Substitutions in a nanobody against the flagellar protein FliS

The starting design is a 115-residue nanobody (VHH) that lies against a mostly helical surface of FliS, a flagellar protein from Bacillaceae, using both its CDR loops and its framework. All structures and outcomes here come from computer prediction, and none has been checked by experiment.

Target sequence: MKMQLTNTEVGMLLIHMGIMRKEIKKALKRNYSLSEAKRQLACYDSIIDLLGRVVDDTKKLCDIDFSDEQKEMLASFIYSYTTIIKQEAGREKIDASDILQAFENIAARLEGGRHAYAETI

Starting nanobody: QVQLQESGGGLVQPGGSLRLSCAASGSDISDAYLGWYRQPPGKQREWVATIISDGLPIYADSVKGRFAISRDNAKNTVYLQMNDLKPEDTAVYYCNAFVNDERSWGQGTQVTVSS

Modelled complex:
């Protein structure tokens, strides 16, 4: 799936997927067999690697081609992590509007081949 | 637990430059996600920049092209070079570290951009 993200959106994904990797690995080990958890974590890491290759301070927009498996992993991450960000921002007294908007925009683009639940995101 | 101390804030005219430093102690920051946040008057802290563990810098759109984050692992220090400063950059600047699954904050340094 081809999509276009801003350099800041790519960077925010890199930061937050990197920070959460340990928790993601733990969750995968709880919910899957060892072999399937390794496969799912390899997909997670392939997204991080892809984002790291395309992020570029000199560009405003990045073109990215996610596989179907990467798309599903990314959608799952965003859905789960949005709740965590809201709770953390409240505790840390941080304005999370930029990261929440970025993740909402990314989620809308991931659903662009299907009808989104909201016509505004 | 990492302890963070910012320095280098001050009063500067629009268009000027400042370099902020953040010295870390208590733990090695080589594998850390290091960042700068700022709190403008009457607002919550907002993200400015992060340098990830492999040295890749990521910036908020409002500072991109004007600010540069860097790290010196030998000195256990992260820097924010701020160029072409504007009145809207006025804030308390906070260093932030995420290391060993724990987030730590500095005490902040005041930056004021005024003629």
């Amino acid at each position: 799936m081809k999509m276009q993200l801003t350099n800041t959106e790519v960077g925010m994904l890199l930061i937050h997927m990197g920070i959460m990797r340990k928790e993601i690995k733990k969750a995968l080990k709880r919910n899957y067999s060892l072999s399937e958890a390794k496969r799912q974590l390899a997909c997670y890491d392939s997204i991080i690697d892809l984002l790291g290759r395309v992020v570029d301070d000199t560009k405003k927009l990045c073109d990215i081609d996610f596989s179907d498996e990467q798309k599903e992993m990314l959608a799952s991450f965003i859905y789960s992590y949005t709740t965590i960000i809201k709770q953390e921002a409240g505790r840390e007294k941080i304005d999370a509007s930029d990261i929440l908007q970025a993740f909402e925009n990314i989620a809308a683009r991931l659903e662009g081949g299907r009808h989104a639940y909201a016509e505004t995101i | 637990q990492v302890q963070l101390q910012e320095s280098g804030g001050g009063l500067v005219q629009p268009g000027g430059s400042l370099r902020l430093s953040c010295a870390a102690s208590g733990s090695d920051i080589s594998d850390a996600y290091l960042g700068w946040y700022r709190q403008p008057p009457g607002k919550q802290r907002e993200w400015v920049a992060t340098i990830i563990s492999d040295g890749l810098p990521i910036y908020a759109d409002s500072v991109k092209g004007r600010f540069a984050i860097s790290r010196d692992n030998a000195k256990n220090t992260v820097y924010l070079q701020m160029n072409d400063l504007k009145p809207e950059d006025t804030a308390v600047y906070y260093c932030n570290a995420f290391v060993n699954d724990e987030r730590s904050w500095g005490q902040g340094t005041q930056v004021t951009v005024s003629s």

Numbering is sequential along each chain and follows no antibody scheme. Nanobody Tyr33 in CDR1, Thr50 and Ile58 in CDR2, Phe98 in CDR3 and framework Trp47 cover a helical stretch of FliS made up of Gly11, Met12, Ile15, Gly18 and Ile19. Framework Tyr37, Gln44 and Trp105 gather around target Ile94, and the backbone of nanobody Arg45 hydrogen-bonds to that of target Asp95. In CDR3, Asp101 and Arg103 form salt bridges with target Lys22 and Glu88 respectively.

Each round makes several substitutions in the running best and is compared with it. They are carried forward only if the result improves.

Round 1, Tyr33→Ile + Leu56→Trp + Phe98→Leu + Arg103→Tyr, is predicted to weaken binding greatly. Nanobody Tyr33 had covered target Ile15, Gly18 and Ile19, with Phe98 also on Ile19, Leu56 on target Val55 and Arg103 paired with target Glu88. The variant has no reliable placement, so its contacts cannot be read. Removing two aromatic rings from one hydrophobic patch may be costly, but the lost charge or the bulky tryptophan could also contribute.

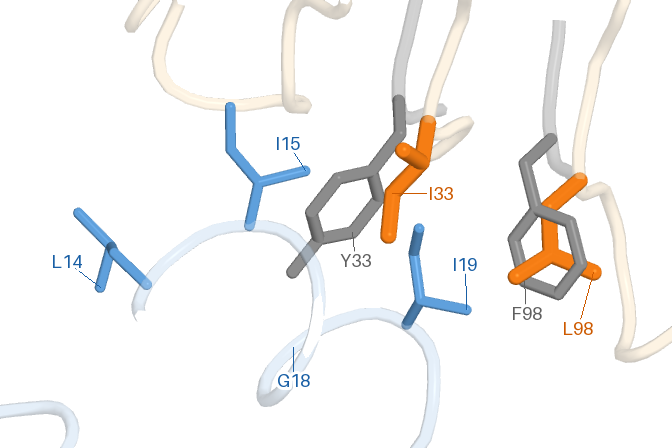
Tyr33→Ile and Phe98→Leu beside target Ile15, Gly18 and Ile19, with old side chains gray, new ones orange and target residues blue. The close-ups each come from a single predicted structure, whose polar contacts are dashed; the discussion ignores those that don't recur across predictions.

Round 2 tries Ile52→Leu + Ile58→Thr, and the modelled interface deteriorates sharply. Both sit in CDR2, where Ile58 lay on target Gly11 and Ile15 while Ile52 only grazed Ile15. No dependable complex emerges. Threonine is branched like isoleucine but brings a hydroxyl to a nonpolar surface, a plausible liability that cannot be separated from the change at 52.

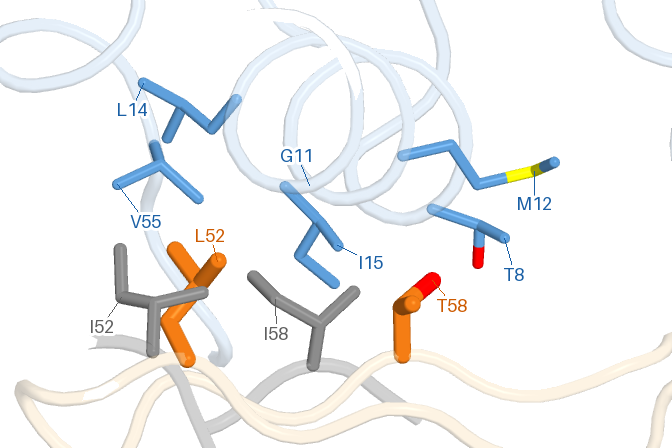
Ile58→Thr and Ile52→Leu near target Gly11, Leu14 and Ile15.

Round 3, Asp31→Asn + Ser53→Pro + Val99→Leu + Arg103→Lys, is computed to be favorable and becomes the running best. Nanobody positions 31, 53 and 99 make no lasting contact with FliS before or after. Arg103 had paired with target Glu88, whereas Lys103 reaches both Glu88 and Glu92, and nanobody Trp105 gives up its hydrogen bond to Glu92. A flexible positive side chain seems to suit these glutamates, though the other substitutions could help by shaping the loops.

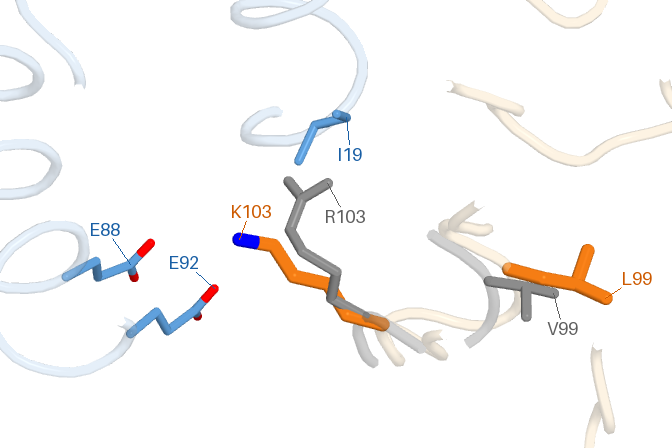
Arg103→Lys and Val99→Leu with target Ile19, Glu88 and Glu92.

Round 4 makes Leu56→Ile + Ile58→Val, a predicted gain, and both are carried forward. Nanobody Ile56 still rests on target Val55, and Val58 still covers target Gly11 and Ile15. The new feature is a backbone hydrogen bond between neighboring nanobody Tyr59 and target Thr8. Valine is nearly the size of the threonine in round 2 but is nonpolar, and it may let CDR2 settle slightly differently against the helix.

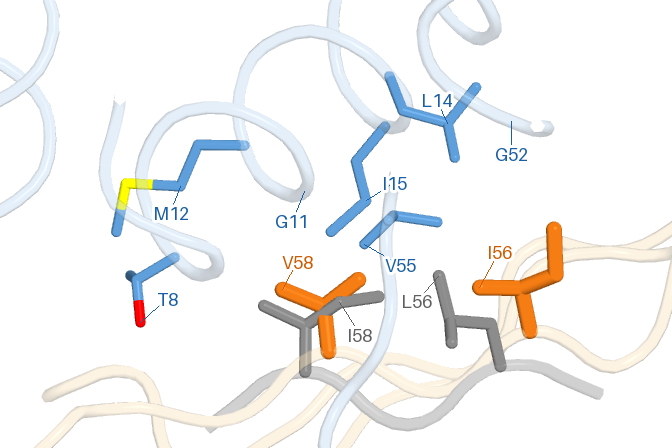
Ile58→Val and Leu56→Ile with target Thr8, Gly11, Ile15 and Val55.

In round 5, Ser30→Thr + Ile52→Leu + Asp101→Gly is disfavored by the calculation. Nanobody position 30 stays clear of FliS, and Leu52 sits on target Leu14 as Ile52 now does in the running best. Asp101 by this stage lies near the like-charged target Glu23, and glycine removes that encounter. The contacts do not explain the loss, which might come from a looser CDR3 or the altered branching at 52.

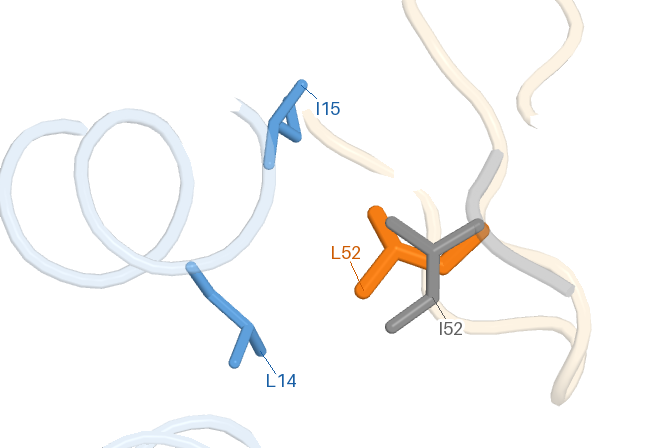
Ile52→Leu next to target Leu14 and Ile15.

Round 6, Tyr33→Met + Ile52→Trp + Val58→His + Lys103→His, brings a large predicted loss, with the nanobody in a different pose. Its Met33 lies on target Gly11, Leu14 and Ile15, leaving the Gly18 and Ile19 that tyrosine covered. Trp52 spreads from target Leu14 to Ile15, Gly18 and Ile48, adding hydrogen bonds to the helix backbone. His58 moves to target Ile48 and Asp49, and His103 trades the salt bridge with target Glu92 for contacts with Asn7 and Val55. Plentiful new contacts evidently need not make up for the original arrangement.

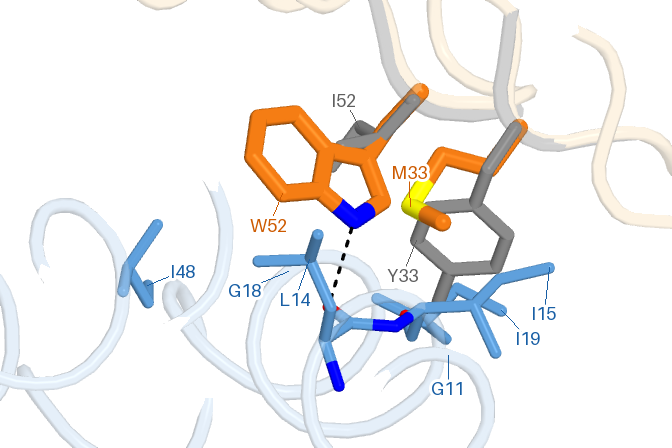
Ile52→Trp and Tyr33→Met near target Leu14, Ile15, Gly18 and Ile48, with the old binder laid onto the new pose.

Round 7, Asn31→Asp + Pro53→Ser + Ile56→Leu + Pro57→Lys, is computed to be strongly unfavorable. The first three restore starting residues. Nanobody positions 31 and 53 remain away from the target, Leu56 touches target Leu14 as well as Val55, and Lys57 loses the proline's faint contact with target Asp57. So little change hardly accounts for the result. Removing two prolines from CDR2 together may leave the loop less well shaped.

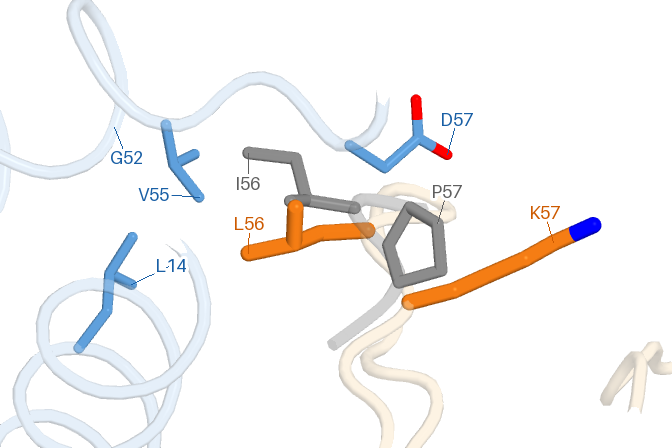
Ile56→Leu and Pro57→Lys near target Leu14, Val55 and Asp57.

With Ile52→Leu + Phe98→Val + Asp101→Trp in round 8, the modelled interface deteriorates badly. Nanobody Leu52 stays on target Leu14 and Val98 on target Ile19, while Trp101 swaps the acid's proximity to target Glu23 for packing against Ile19, Met20 and Lys22. Farther off, framework Gln44 loses contact with target Ile94. Valine offers less surface than phenylalanine, and the tryptophan may nudge the nanobody out of position.

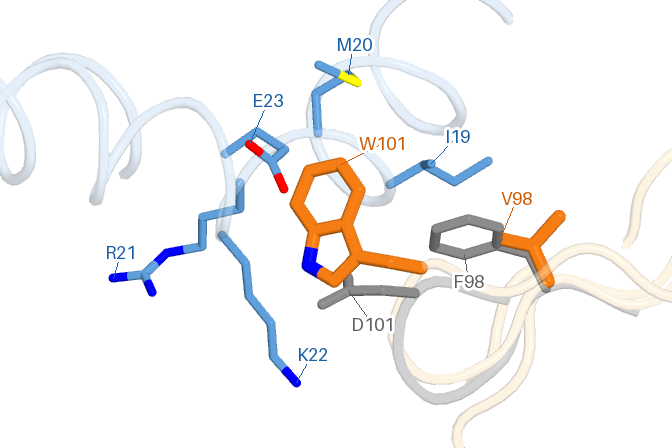
Asp101→Trp and Phe98→Val with target Ile19, Met20, Lys22 and Glu23.

Round 9, Thr50→Leu + Tyr59→Asn + Phe98→Trp, is predicted to weaken binding severely. Nanobody Thr50 had sat on target Ile15 and Phe98 on Ile19, while Tyr59 lay against target Asp57 and made the backbone bond to Thr8. The calculation cannot settle on a placement for the variant. Both residues facing the hydrophobic stretch grow larger, so crowding is one possible cause.

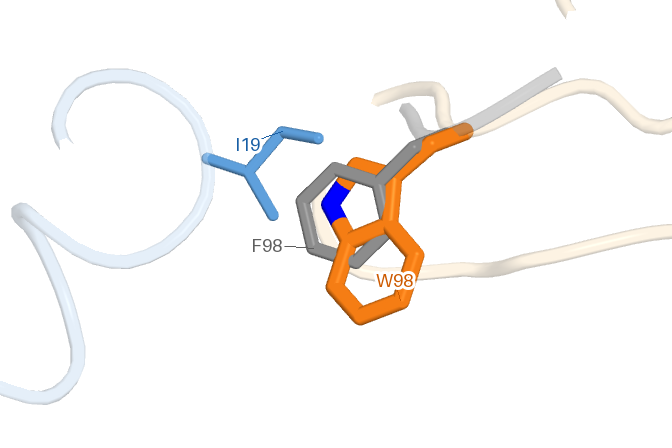
Phe98→Trp beside target Ile19.

Round 10 tests Thr50→Ile + Tyr59→Trp + Asp101→Lys, another heavy predicted loss. Without a trustworthy complex, the fate of the old contacts with target Ile15, Thr8 and Asp57 is unknown. A lysine at nanobody position 101 might seem to complement target Glu23, but target Lys22 is also close and could repel it. As in round 9, position 50 becomes bulkier and loses its hydroxyl.

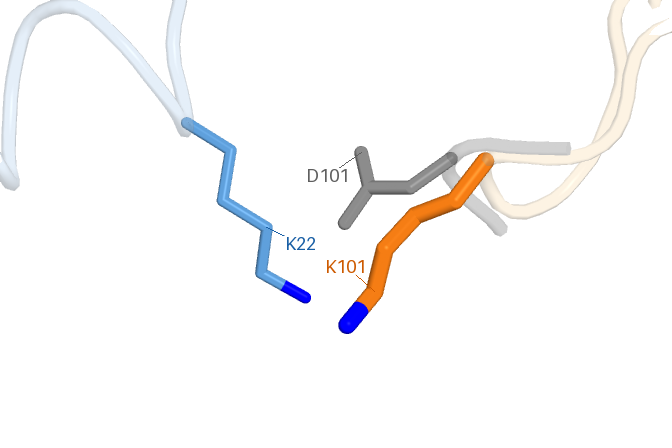
Asp101→Lys beside target Lys22.

Round 11, Tyr33→Phe + Ile52→Phe + Phe98→Glu + Lys103→Arg, is strongly disfavored by the calculation and yields no convincing pose. The old residues covered the target helix from Leu14 to Ile19 and paired with target Glu92. The changes at 33 and 103 are conservative, while position 52 gains a ring. The clearest chemical mismatch is glutamate at 98, which would set a charge against hydrophobic target Ile19.

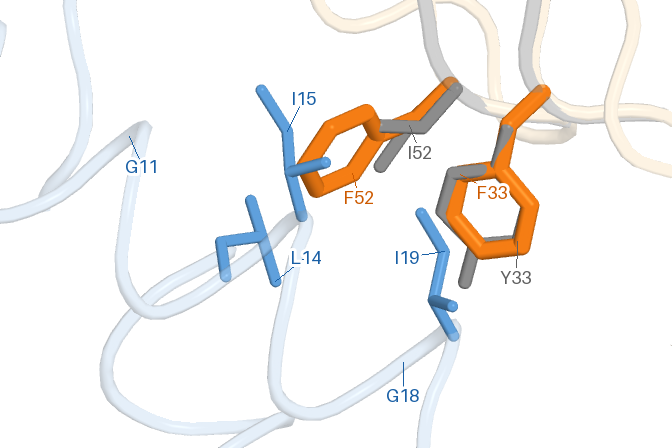
Tyr33→Phe and Ile52→Phe near target Leu14, Ile15 and Ile19, with the variant laid onto the earlier design's pose.

Round 12, Pro57→Arg + Val58→Ile + Tyr59→Lys, leaves the modelled interface about as good as before, and the running best stands. Nanobody Ile58 covers target Gly11 and Ile15 as valine did. Arg57 makes no persistent contact, and Lys59 only brushes target Thr8, giving up the backbone bond and the tyrosine's packing on target Asp57. Neither new positive charge pairs with that aspartate. Pro57 and Tyr59 appear replaceable, at least in this combination.

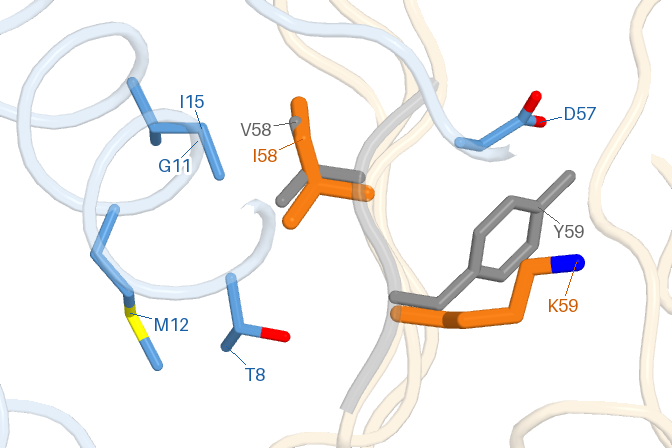
Val58→Ile and Tyr59→Lys with target Thr8, Gly11, Ile15 and Asp57.

For round 13, Ile56→Arg + Tyr59→Ala + Asp101→Glu is computed to be roughly neutral and is not kept. Nanobody Arg56 leaves target Val55 to lie against target Gly52 and hydrogen-bond to its backbone. Ala59 loses the tyrosine's contacts and merely skims target Thr8. Glu101 reaches target Lys22 but remains near Glu23. Gains and losses may cancel, or these peripheral positions may simply accept varied side chains.

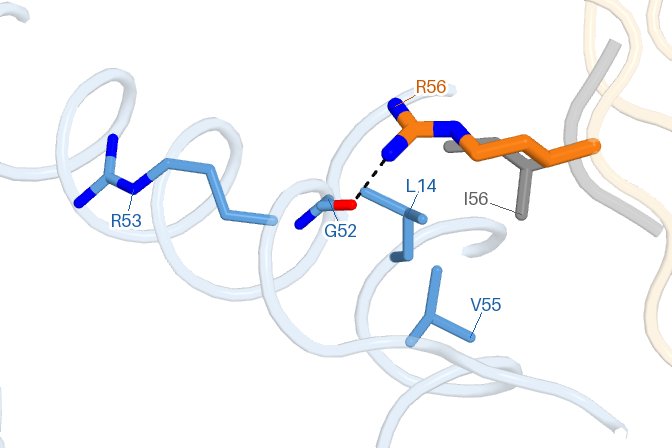
Ile56→Arg near target Gly52 and Val55.

Round 14, Tyr33→Ile + Pro57→Asn + Phe98→Val, produces a steep predicted loss, and the nanobody can no longer be placed with confidence. Its Pro57 had scarcely met target Asp57 and was replaced without net cost in round 12. Suspicion therefore falls on the two rings over target Ile15, Gly18 and Ile19, whose broad faces short branched side chains probably cannot match.

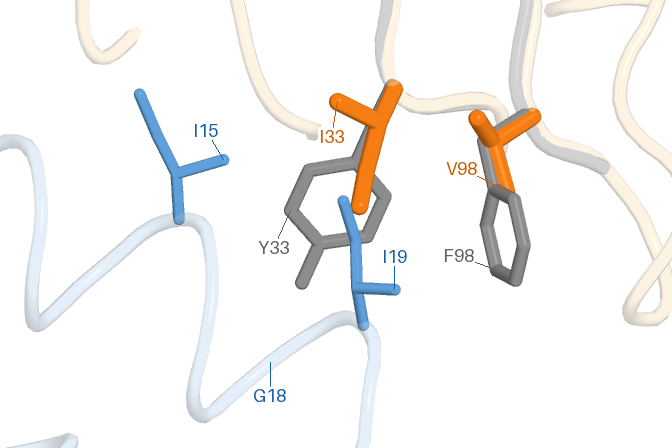
Tyr33→Ile and Phe98→Val at target Ile15, Gly18 and Ile19, with the variant laid onto the earlier design's pose.

Round 15, Tyr33→Arg + Phe98→Ile + Lys103→Arg, is computed to be highly unfavorable, again with no clear pose. Arginine at nanobody position 103 replaces the lysine paired with target Glu92, but it was compatible with the starting complex. The likelier trouble is the loss of both rings near target Ile19, with a charged group now directed at the nonpolar patch.

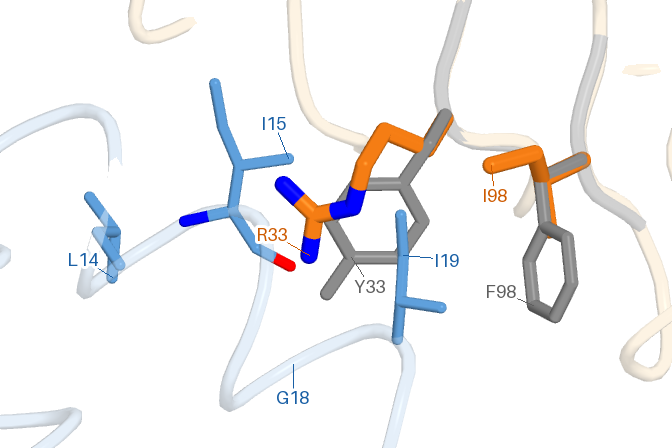
Tyr33→Arg and Phe98→Ile at target Ile15, Gly18 and Ile19, with the variant laid onto the earlier design's pose.

In round 16, Ile52→Gly + Val58→Arg + Tyr59→Leu is predicted to weaken binding drastically, and the variant's position on FliS is uncertain. Glycine removes the side chain that rested on target Leu14, and arginine puts a long charged group where valine fitted over target Gly11 and Ile15. Either seems more damaging than losing nanobody Tyr59 from beside target Asp57, given rounds 12 and 13.

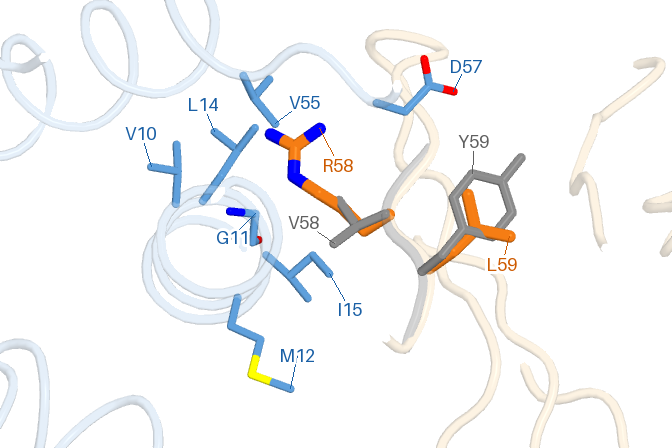
Val58→Arg and Tyr59→Leu near target Gly11, Ile15 and Asp57, with the variant laid onto the earlier design's pose.

With Ile56→Thr + Tyr59→Ser + Asn100→Asp in round 17, the modelled interface improves, giving a new running best. Nanobody Thr56 only grazes the target Val55 that isoleucine packed against, and position 100 stays out of contact. Where Tyr59 leaned on target Asp57 and bonded to Thr8, Ser59 hydrogen-bonds to Asp57 through both backbone and side chain. Framework Lys64 also gains a salt bridge with that aspartate. A small hydroxyl-bearing residue may both engage the acid and leave room for the lysine, though its effect is not isolated.

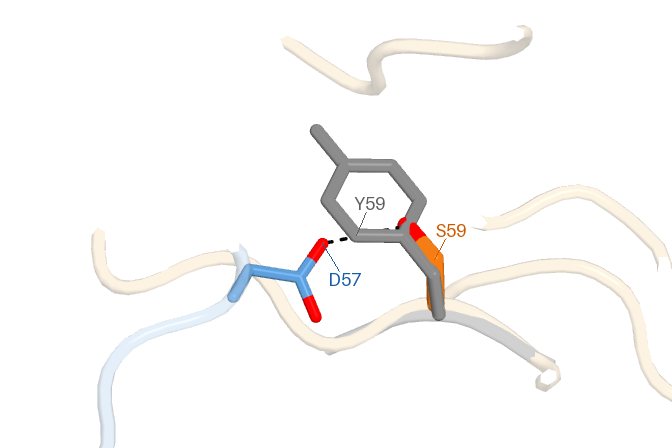
Tyr59→Ser beside target Asp57.

Round 18, Thr56→Leu + Pro57→Lys + Ser59→Tyr + Asp100→Asn, is disfavored by the calculation. Nanobody Leu56 packs against target Leu14 and Val55, and Ile52 shifts from target Leu14 to Ile15. Lys57, like the proline, hardly meets target Asp57, and position 100 remains clear. The restored Tyr59 only brushes target Thr8. Gone are the serine's hydrogen bonds and the Lys64 salt bridge to target Asp57, along with the bond from nanobody Asp61 to Thr8. This supports the idea that the polar network is worth more than extra packing at 56.

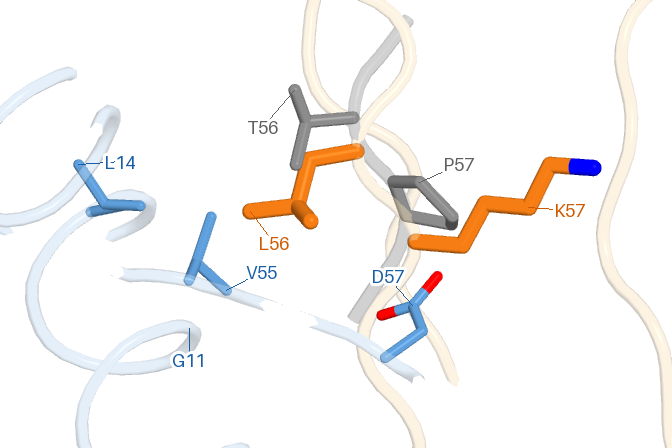
Thr56→Leu and Pro57→Lys near target Leu14, Val55 and Asp57.

Round 19, Thr50→Ala + Pro57→Leu + Phe98→Ile, is a large predicted loss. Nanobody Ala50 hardly reaches the target Ile15 that threonine packed against, and the unchanged Tyr33 loses Ile15 too. Ile98 still touches target Ile19, while Leu57 is as marginal to target Asp57 as proline was. Smaller side chains at 50 and 98 appear to leave the hydrophobic stretch poorly covered.

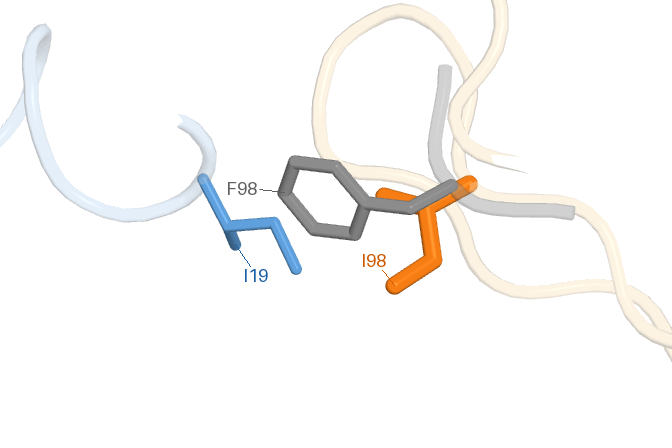
Phe98→Ile beside target Ile19.

The best design overall comes from round 17, and its confidently modelled interface is computed to be far more favorable than the starting one. It carries Asp31→Asn + Ser53→Pro + Leu56→Thr + Ile58→Val + Tyr59→Ser + Val99→Leu + Asn100→Asp + Arg103→Lys.

Final nanobody: QVQLQESGGGLVQPGGSLRLSCAASGSDISNAYLGWYRQPPGKQREWVATIIPDGTPVSADSVKGRFAISRDNAKNTVYLQMNDLKPEDTAVYYCNAFLDDEKSWGQGTQVTVSS

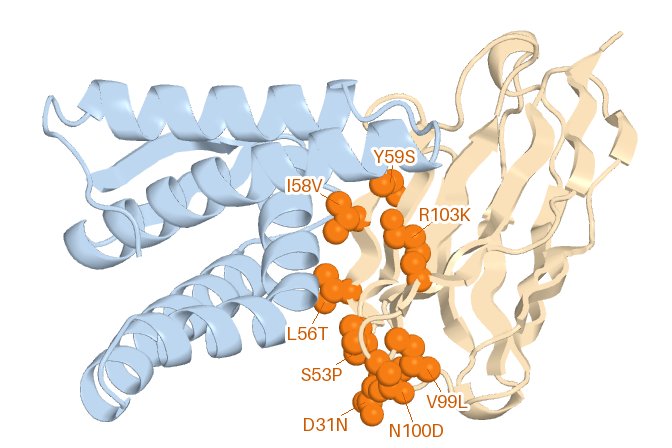
The whole final complex, with the target pale blue, the nanobody pale orange and the side chains that differ from the start as orange spheres.

The predictions favor a binder that closely covers the FliS helix from Gly11 to Ile19. In this nanobody that means Tyr33 and Phe98 over target Ile15 and Ile19, threonine at 50 against Ile15, isoleucine at 52 on Leu14, and valine or isoleucine at 58 over Gly11. Every variant that alters 33, 50, 52 or 98 fares worse, although none changes one of them alone. The framework contacts, Trp47 on target Met12 and Tyr37, Gln44, Arg45 and Trp105 around target Ile94 and Asp95, remain in the best design and are never substituted.

Around that core, the predictions favor well-placed polar partners: Ser59 and Lys64 for target Asp57, Asp61 for target Thr8, and Lys103 for target Glu92. Nanobody positions 56 and 57 look more permissive, and an acid at 101 is tolerated despite nearby target Glu23. The changes they suggest avoiding are replacing the aromatic rings, resizing the residue at 50, putting charged or polar groups on the hydrophobic stretch, and adding bulk simply to gain contacts.